Editing an antibody Fv against a bacterial IS3/IS911 family transposase protein

Target sequence: MNSPKRYSPEVRERAVRLVLEQQGEYPSKWAAICSIASKFGCTPETLRAWCKRTELTQENSSVNLSEHERLKQLERENTELKRANEILRKAAAFFAQAELDRKPN

Starting Fv, with each chain numbered sequentially: VH: QVQLQQPGAELVKPGASVKLSCKASGYTLTHNVINWVKQRPGQGLEWIGNIDLDFNDINYNERFKSKATLTVDTSSSTAYMQLSSLTSDDSAVYYCARSPSDLYGIYYWGQGTLVTVSA VL: EIVMTQAAPSVPVTPGESVSISCRSSKSLVFGDGESLLYWFLQRPGQSPQLLIYRVSNRFSGVPDRFSGSGSGTAFTLRISRVEAEDVGVYYCLQMGHHLWTFGAGTKLELK

Backbone model:
């Protein structure tokens, strides 16, 4: 039985902080992400996603706390809606292709 | 349908530079990763590098660091790759390719630009 | 640099056969969460490459279920059940687990 993969908020925050602190030691941010992700036992894509989430939160740091919480919720909803839209768009393309493959008659 | 539009061909002289374009149609390049890939005639694929618009982060394959320069003009939704000091070894098809906004990697490909370096 | 080896440069196949295409990396691609950033692409004659499989075993949108990917560590396989004429082309693996990405040299699938 597979257990879900999970990382504590503290581990995620520490990994992201390390990328921010050390990226100047690397030829690129992606190179830093790859190196640090291996130390934390996650894929570079996972650590990149954590960094992206943190950067979006910090870009909104000038809003008050209630506005920040609302923006965070809206961003989360926007991300989920984009993913749902992508799934639906791909499903619609799949059904359209299946209909075109069906012979009339 | 997201398309990356590339010119079909470029004919250039040795020693010159060329700037290849990759324009997103029906999509704004704001949170994408744009990759560039080289394919010499009858040969395999080589990753040149990418530009990550989420972090303004550019990565180059070491073999292309002195050859290629990657940029993006977000106002025109166009990614560019400039190839410098062209030789016959640079004759190839050059693809741009992108990720979806939430992912990193190569998911969708342009049609490629055939660069021919000829005296 | 991680070298990706596709040992067979071409594989002849009869339509309806099943075939496996191998890809090996010079270093392990596995992370502590068990994931590997190993992708498979198909380039049909005269076309751009297209994504088939991402992260070892996930079929991309619109890819038929006769394509499947497997593997771990340094050894990865793309399996094509009941090959069709449209499956002709060159198959490439790509690793993205290290900051310098590398493709395999490709395996051409040809009809006999």
């Amino acid at each position: 039985m597979n257990s879900p993969k999970r990382y504590s908020p503290e581990v995620r925050e520490r990994a992201v902080r390390l990328v921010l602190e050390q990226q100047g030691e690397y030829p690129s941010k992606w190179a830093a992400i790859c190196s640090i992700a291996s130390k934390f036992g996650c894929t570079p894509e996972t650590l990149r996603a954590w960094c992206k989430r943190t950067e979006l939160t910090q870009e909104n740091s000038s809003v008050n706390l209630s506005e920040h919480e609302r923006l965070k919720q809206l961003e989360r909803e926007n991300t989920e809606l984009k993913r749902a839209n992508e799934i639906l768009r791909k499903a619609a393309a799949f059904f359209a292709q299946a209909e075109l493959d069906r012979k009339p008659n | 349908q997201v398309q990356l539009q590339q010119p079909g061909a470029e004919l250039v002289k040795p020693g010159a530079s060329v700037k290849l374009s990759c324009k997103a149609s029906g999509y704004t390049l704001t949170h994408n990763v744009i990759n560039w890939v080289k394919q010499r005639p009858g040969q395999g694929l080589e990753w040149i590098g990418n530009i990550d618009l989420d972090f303004n982060d550019i990565n180059y394959n070491e073999r292309f660091k002195s050859k290629a320069t990657l940029t993006v003009d977000t106002s025109s939704s166009t990614a560019y790759m400039q190839l410098s000091s062209l030789t016959s070894d640079d004759s190839a098809v050059y693809y741009c390719a992108r990720s979806p906004s939430d992912l990193y990697g190569i998911y969708y490909w342009g049609q490629g630009t055939l660069v021919t370096v000829s005296a | 640099e991680i070298v990706m080896t596709q040992a067979a440069p071409s594989v002849p196949v009869t339509p309806g056969e099943s075939v496996s295409i191998s890809c090996r990396s010079s270093k392990s691609l596995v992370f502590g969460d068990g994931e590997s950033l190993l992708y498979w692409f198909l380039q049909r004659p005269g076309q751009s490459p297209q994504l088939l499989i991402y992260r070892v075993s996930n079929r991309f949108s619109g890819v038929p279920d006769r394509f499947s990917g497997s593997g771990s560590g340094t050894a990865f396989t793309l399996r094509i059940s009941r090959v069709e004429a449209e499956d002709v082309g060159v198959y490439y693996c790509l690793q993205m687990g290290h900051h310098l990405w590398t493709f395999g040299a490709g395996t051409k699938l040809e009809l006999k």

Every structure and binding effect described here comes from computation, not measurement.

1. Heavy-chain Asn32, in CDR-H1, has no steady contact with the target. Does Asn32Ser weaken the interaction? Prediction: No, the interaction is essentially unaffected. Serine makes no steady contact either, which probably explains the tolerance. The starting design remains the incumbent, the best so far and the basis for the next variant.

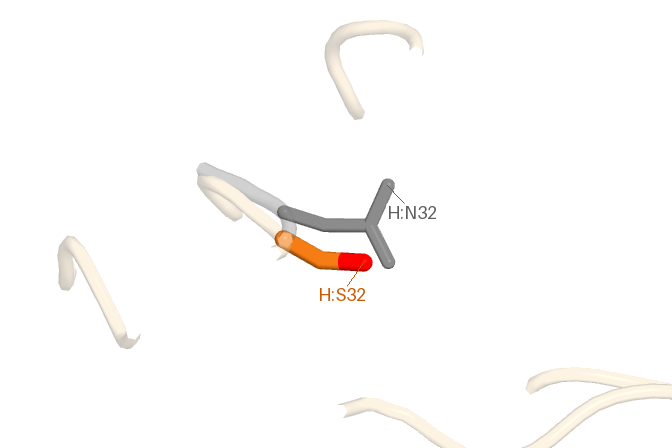
Heavy-chain Asn32Ser, with the old side chain gray and the new one orange; target residues, blue in close-ups, are too distant to appear here. In every panel, a dashed line is a polar contact in that particular model; a bond that most other predictions lack is treated as absent in the text.

2. Heavy-chain Asp52 and light-chain Arg55 form salt bridges with target Arg48 and Glu45 respectively, while heavy-chain Asn59 hydrogen-bonds to target Ser28 and touches Trp30. Is heavy-chain Asp52Trp/Asn59Met with light-chain Arg55Asp expected to increase affinity? Prediction: No; a large decrease is expected. The binder cannot be placed reliably. Removing two charge pairs and putting an acid near target Glu45 are plausible causes, though no edit is isolated.

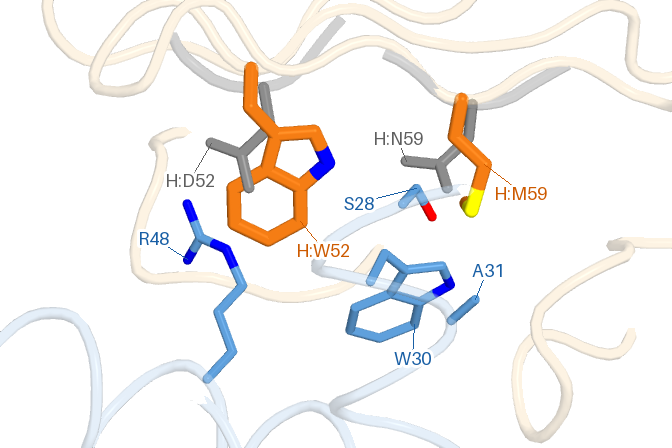
Heavy-chain Asp52Trp/Asn59Met with target Ser28, Trp30, Ala31 and Arg48.

3. Heavy-chain Asp54, in CDR-H2, forms salt bridges with target Arg48 and Lys52. If the binder carried Asp54His, would binding get stronger? Prediction: No, it would stay about the same. Histidine lies against target Lys52 and hydrogen-bonds to Glu55, and heavy-chain His31 also reaches that lysine. These contacts may offset the lost bridges.

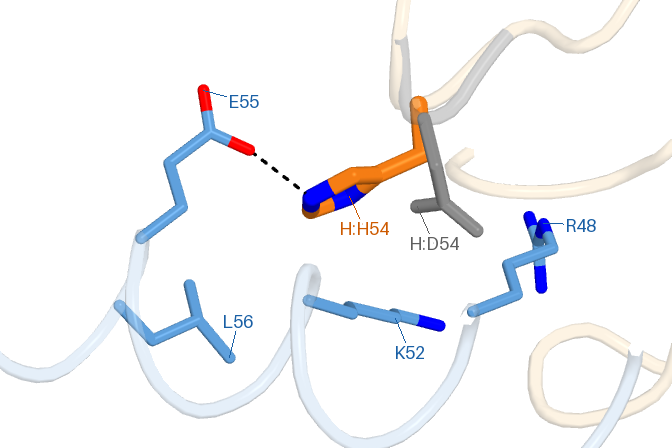
Heavy-chain Asp54His with target Arg48, Lys52 and Glu55.

4. Light-chain Asp33, in CDR-L1, touches target Lys5 and shares a backbone hydrogen bond with target Gly41. Does the Asp33Asn variant show enhanced affinity over the incumbent? Prediction: No, comparable. The backbone bond survives while the lysine contact goes, suggesting that the charge here matters little.

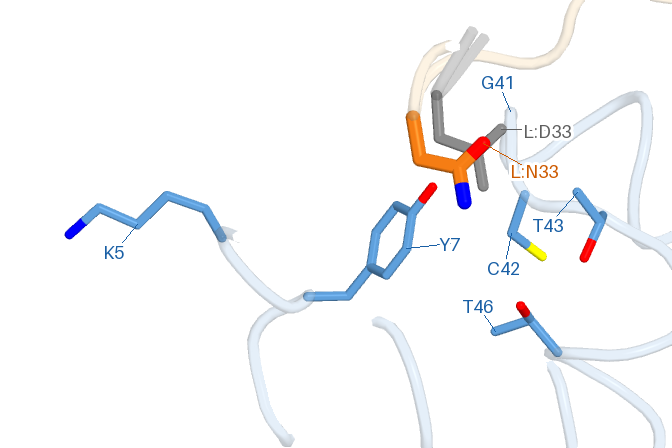
Light-chain Asp33Asn with target Lys5, Tyr7 and Gly41.

5. Light-chain Glu35, in CDR-L1, rests against target Thr43. Does Glu35Tyr favour or disfavour binding? Prediction: It does neither. Tyrosine only grazes that threonine, so the ring apparently finds little surface to bury.

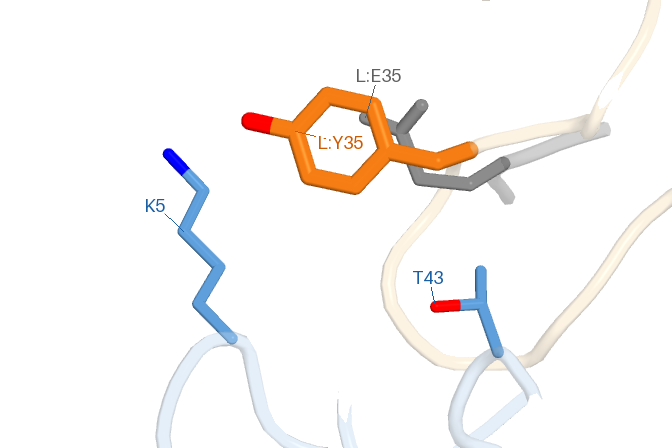
Light-chain Glu35Tyr with target Lys5 and Thr43.

6. Light-chain His99, in CDR-L3, sits against target Ala31 and Cys34. Is the His99Ala variant a poorer binder than the incumbent? Prediction: No, an equivalent binder. Alanine just skims target Trp30, Ala31 and Cys34, implying that the histidine ring adds little in this pose.

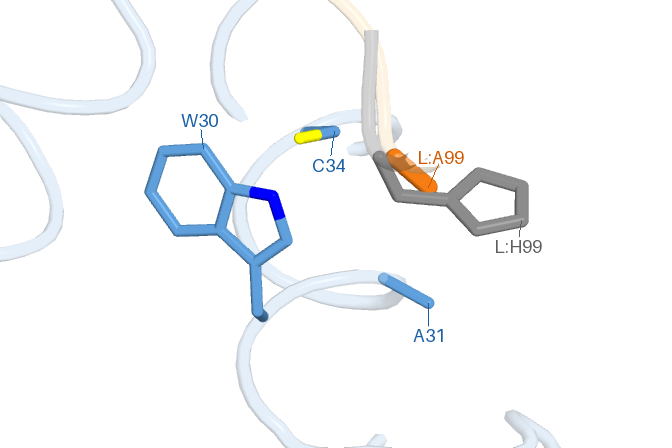
Light-chain His99Ala with target Trp30, Ala31 and Cys34.

7. Heavy-chain Asp102, in CDR-H3, scarcely reaches target Lys52. Does Asp102Trp weaken the interaction? Prediction: Yes, it weakens it. The binder shifts, and tryptophan settles against target Trp30, Glu45 and Arg48. Heavy-chain Tyr104 loses its contact with target Trp30 and its backbone hydrogen bond to Glu45, and heavy-chain Ser101 loses its bond to target Lys52. The large ring seems to compete for a surface the tyrosine already covers.

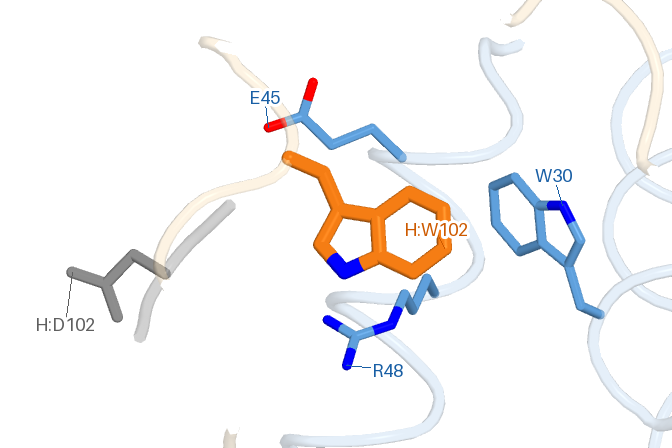
Heavy-chain Asp102Trp with target Trp30, Glu45 and Arg48.

8. Heavy-chain Asn59 and light-chain Trp101 both touch target Trp30, while heavy-chain Tyr108 has no lasting contact. Is heavy-chain Asn59Ser/Tyr108Arg with light-chain Trp101Ile expected to increase affinity? Prediction: No; a large decrease is expected. No dependable binding geometry emerges. Smaller side chains may leave target Trp30 poorly covered, or arginine may disturb CDR-H3.

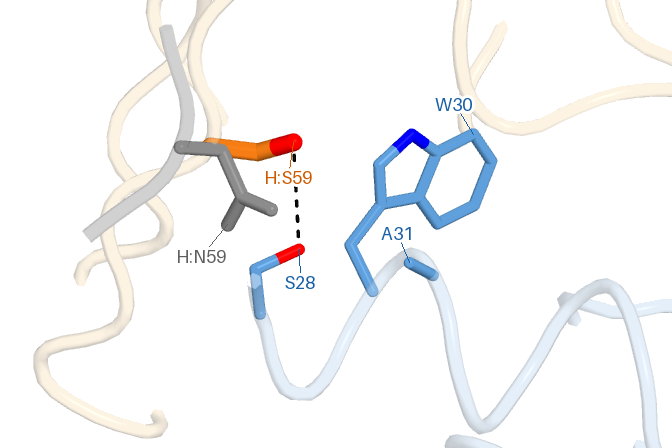
Heavy-chain Asn59Ser with target Ser28, Trp30 and Ala31.

9. Heavy-chain Asn59 and Tyr104 and light-chain Trp101 all meet target Trp30, and the tyrosine also contacts target Glu45 and Arg48. If the binder carried heavy-chain Asn59Trp/Tyr104Trp with light-chain Trp101Val, would binding get stronger? Prediction: No, it would weaken instead. In a shifted pose, heavy-chain Trp59 adds target Ala31 but loses the hydrogen bond to Ser28, heavy-chain Trp104 adds target Ile33, Cys34 and Pro44, and light-chain Val101 has no steady partner. Wider contact apparently need not mean better fit.

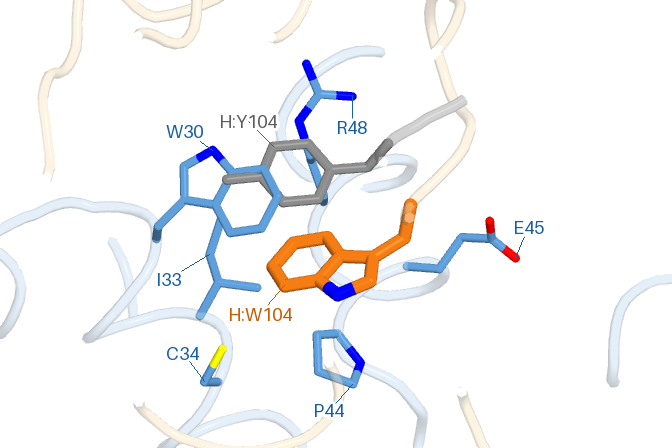
Heavy-chain Tyr104Trp with target Trp30, Ile33, Cys34, Pro44, Glu45 and Arg48.

10. Heavy-chain Phe55 lies against target Lys29, Arg48, Cys51, Lys52 and Glu55. Heavy-chain Ser101 bonds through its backbone to target Lys52, and heavy-chain Tyr104 covers target Trp30, Glu45 and Arg48. Does the Phe55Leu/Ser101Arg/Tyr104Ser variant show enhanced affinity over the incumbent? Prediction: No, greatly diminished. Its placement is too uncertain to assign contacts. Losing two aromatic rings and adding positive charge near a lysine could each contribute.

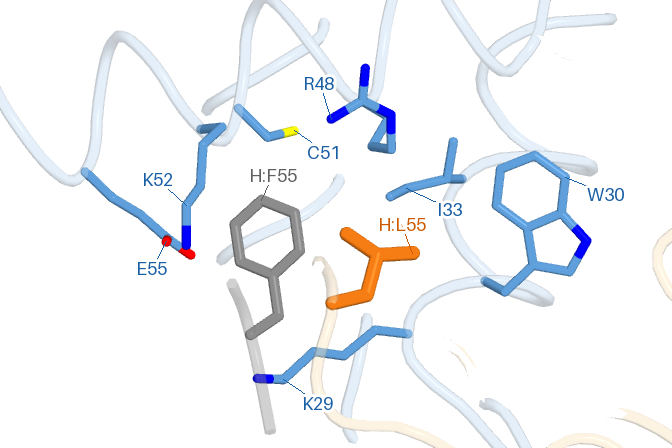
Heavy-chain Phe55Leu with target Lys29, Arg48, Cys51, Lys52 and Glu55.

11. Light-chain Leu37 touches target Pro44, light-chain His98 brushes target Trp30 and Cys34, and light-chain Trp101 rests on target Trp30. Does Leu37Tyr/His98Gly/Trp101Phe favour or disfavour binding? Prediction: It favours binding, and this variant becomes the incumbent. The binder repositions, with light-chain Tyr37 against target Glu45 and the glycine and phenylalanine in only faint contact. Hydrogen bonds to target Gly41 and Lys52 disappear. A less bulky CDR-L3 may allow better seating, but no single edit can take the credit.

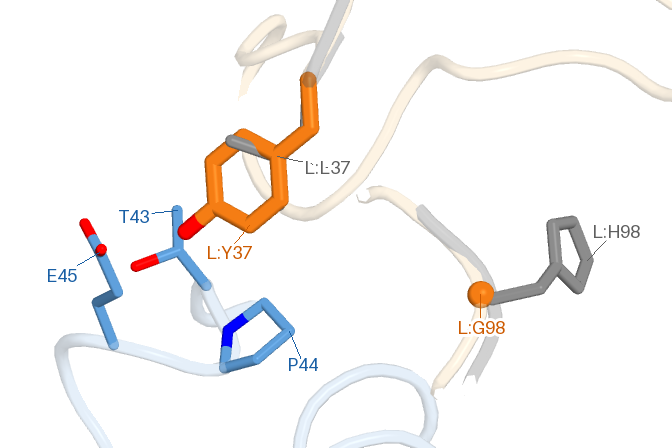
Light-chain Leu37Tyr/His98Gly with target Thr43, Pro44 and Glu45.

12. Light-chain Leu29, in CDR-L1, makes no persistent target contact. Is the Leu29Tyr variant a poorer binder than the incumbent? Prediction: No, it is a better binder, and becomes the incumbent. Tyrosine also stays off the target, yet light-chain Met96 now meets target Trp30 and light-chain His99 gains a backbone hydrogen bond to it, while heavy-chain Tyr104 leaves target Arg48. The effect is probably indirect, through adjustment of the neighbouring CDR-L3.

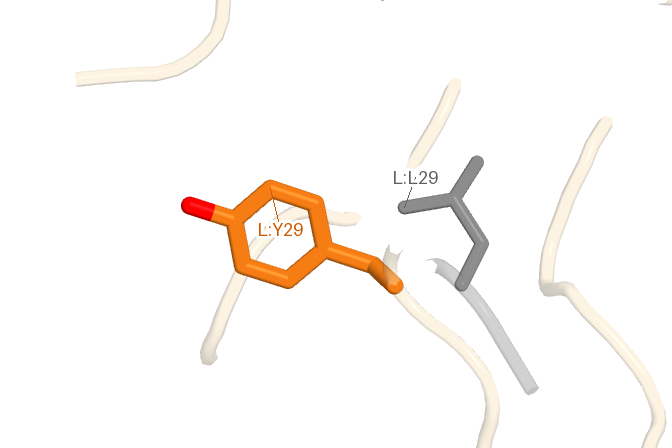
Light-chain Leu29Tyr, with no target residue near enough to draw.

13. Heavy-chain Leu53, in CDR-H2, has no steady target partner. Does Leu53Val weaken the interaction? Prediction: No, the interaction is essentially unaffected, and the incumbent stays. Valine finds no partner either. Salt bridges from heavy-chain Asp54 to target Arg48 and from heavy-chain Asp102 to target Lys52 drop out, suggesting that neither is essential.

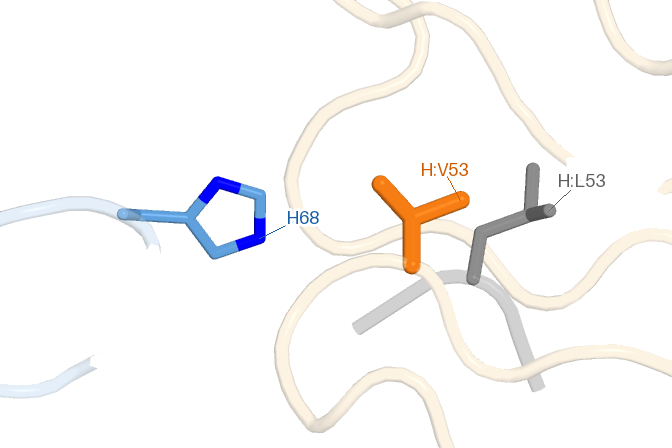
Heavy-chain Leu53Val with target His68.

14. In the incumbent, heavy-chain Asp102 pairs with target Lys52, and light-chain Tyr37 touches target Pro44 and Glu45. Light-chain His99 contacts target Trp30, Ala31 and Cys34. Is heavy-chain Asp102Glu with light-chain Tyr37Arg/His99Thr expected to increase affinity? Prediction: No; a large decrease is expected. Without a trustworthy pose, contacts cannot explain the result, though removing both light-chain rings may cost packing.

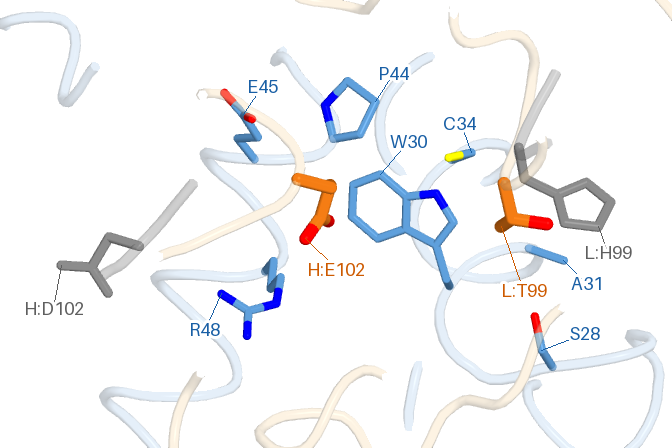
Heavy-chain Asp102Glu and light-chain His99Thr with target Trp30, Ala31, Cys34, Glu45 and Arg48.

15. Heavy-chain Asp52 pairs with target Arg48, heavy-chain Phe55 covers target Lys29, Cys51, Lys52 and Glu55, and light-chain Gly98 grazes target Cys34. If the binder carried heavy-chain Asp52Phe/Phe55Tyr with light-chain Gly98Thr, would binding get stronger? Prediction: No, it would weaken sharply. Heavy-chain Phe52 touches target Trp30 and Arg48 but cannot form a salt bridge, the new tyrosine and threonine make only marginal contact, and light-chain His99 loses its backbone bond. Lost charge pairing and looser packing are likely contributors.

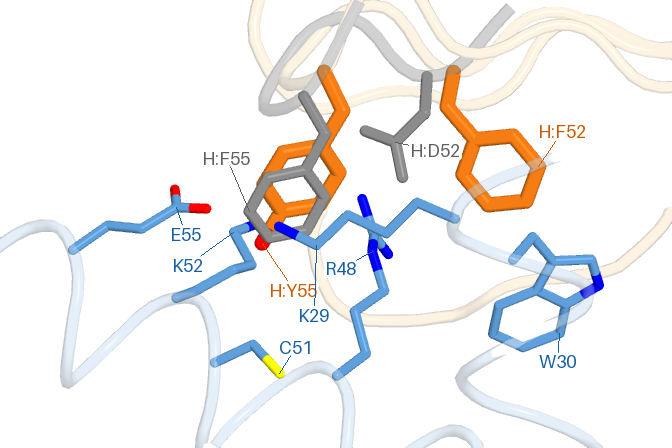
Heavy-chain Asp52Phe/Phe55Tyr with target Lys29, Trp30, Arg48, Lys52 and Glu55.

The best design is variant 12, carrying light-chain Leu29Tyr/Leu37Tyr/His98Gly/Trp101Phe and an unchanged heavy chain. It is predicted to bind far better than the starting design, with moderate confidence in the modelled interface.

Final sequence: VH: QVQLQQPGAELVKPGASVKLSCKASGYTLTHNVINWVKQRPGQGLEWIGNIDLDFNDINYNERFKSKATLTVDTSSSTAYMQLSSLTSDDSAVYYCARSPSDLYGIYYWGQGTLVTVSA VL: EIVMTQAAPSVPVTPGESVSISCRSSKSYVFGDGESYLYWFLQRPGQSPQLLIYRVSNRFSGVPDRFSGSGSGTAFTLRISRVEAEDVGVYYCLQMGGHLFTFGAGTKLELK

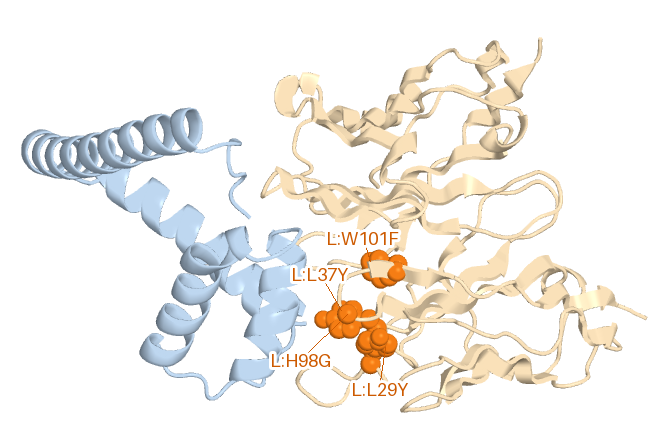
The final complex, with the target pale blue, the binder pale orange and the edited side chains as orange spheres.

Against this target, the predictions favour keeping complementary charges: heavy-chain Asp52 opposite target Arg48, and light-chain Arg55 opposite target Glu45. They also favour the aromatic rings of heavy-chain Phe55, beside target Cys51 and Lys52, and heavy-chain Tyr104, over target Trp30 and Glu45, along with polar heavy-chain Asn59 at target Ser28. All these preferences are inferred from combined edits. Heavy-chain Asp57, bonded to the backbone of target Lys29 and Trp30, and light-chain Phe31, on target Pro44, persist but are untested.

The predicted gains lie in the light chain: tyrosine at 37 together with the smaller glycine at 98 and phenylalanine at 101, then a supporting tyrosine at 29, with which CDR-L3 engages target Trp30 more fully. The predictions disfavour tryptophan at heavy-chain 102, and combinations that remove the acid at heavy-chain 52 or replace several of the side chains covering target Trp30 and Glu45.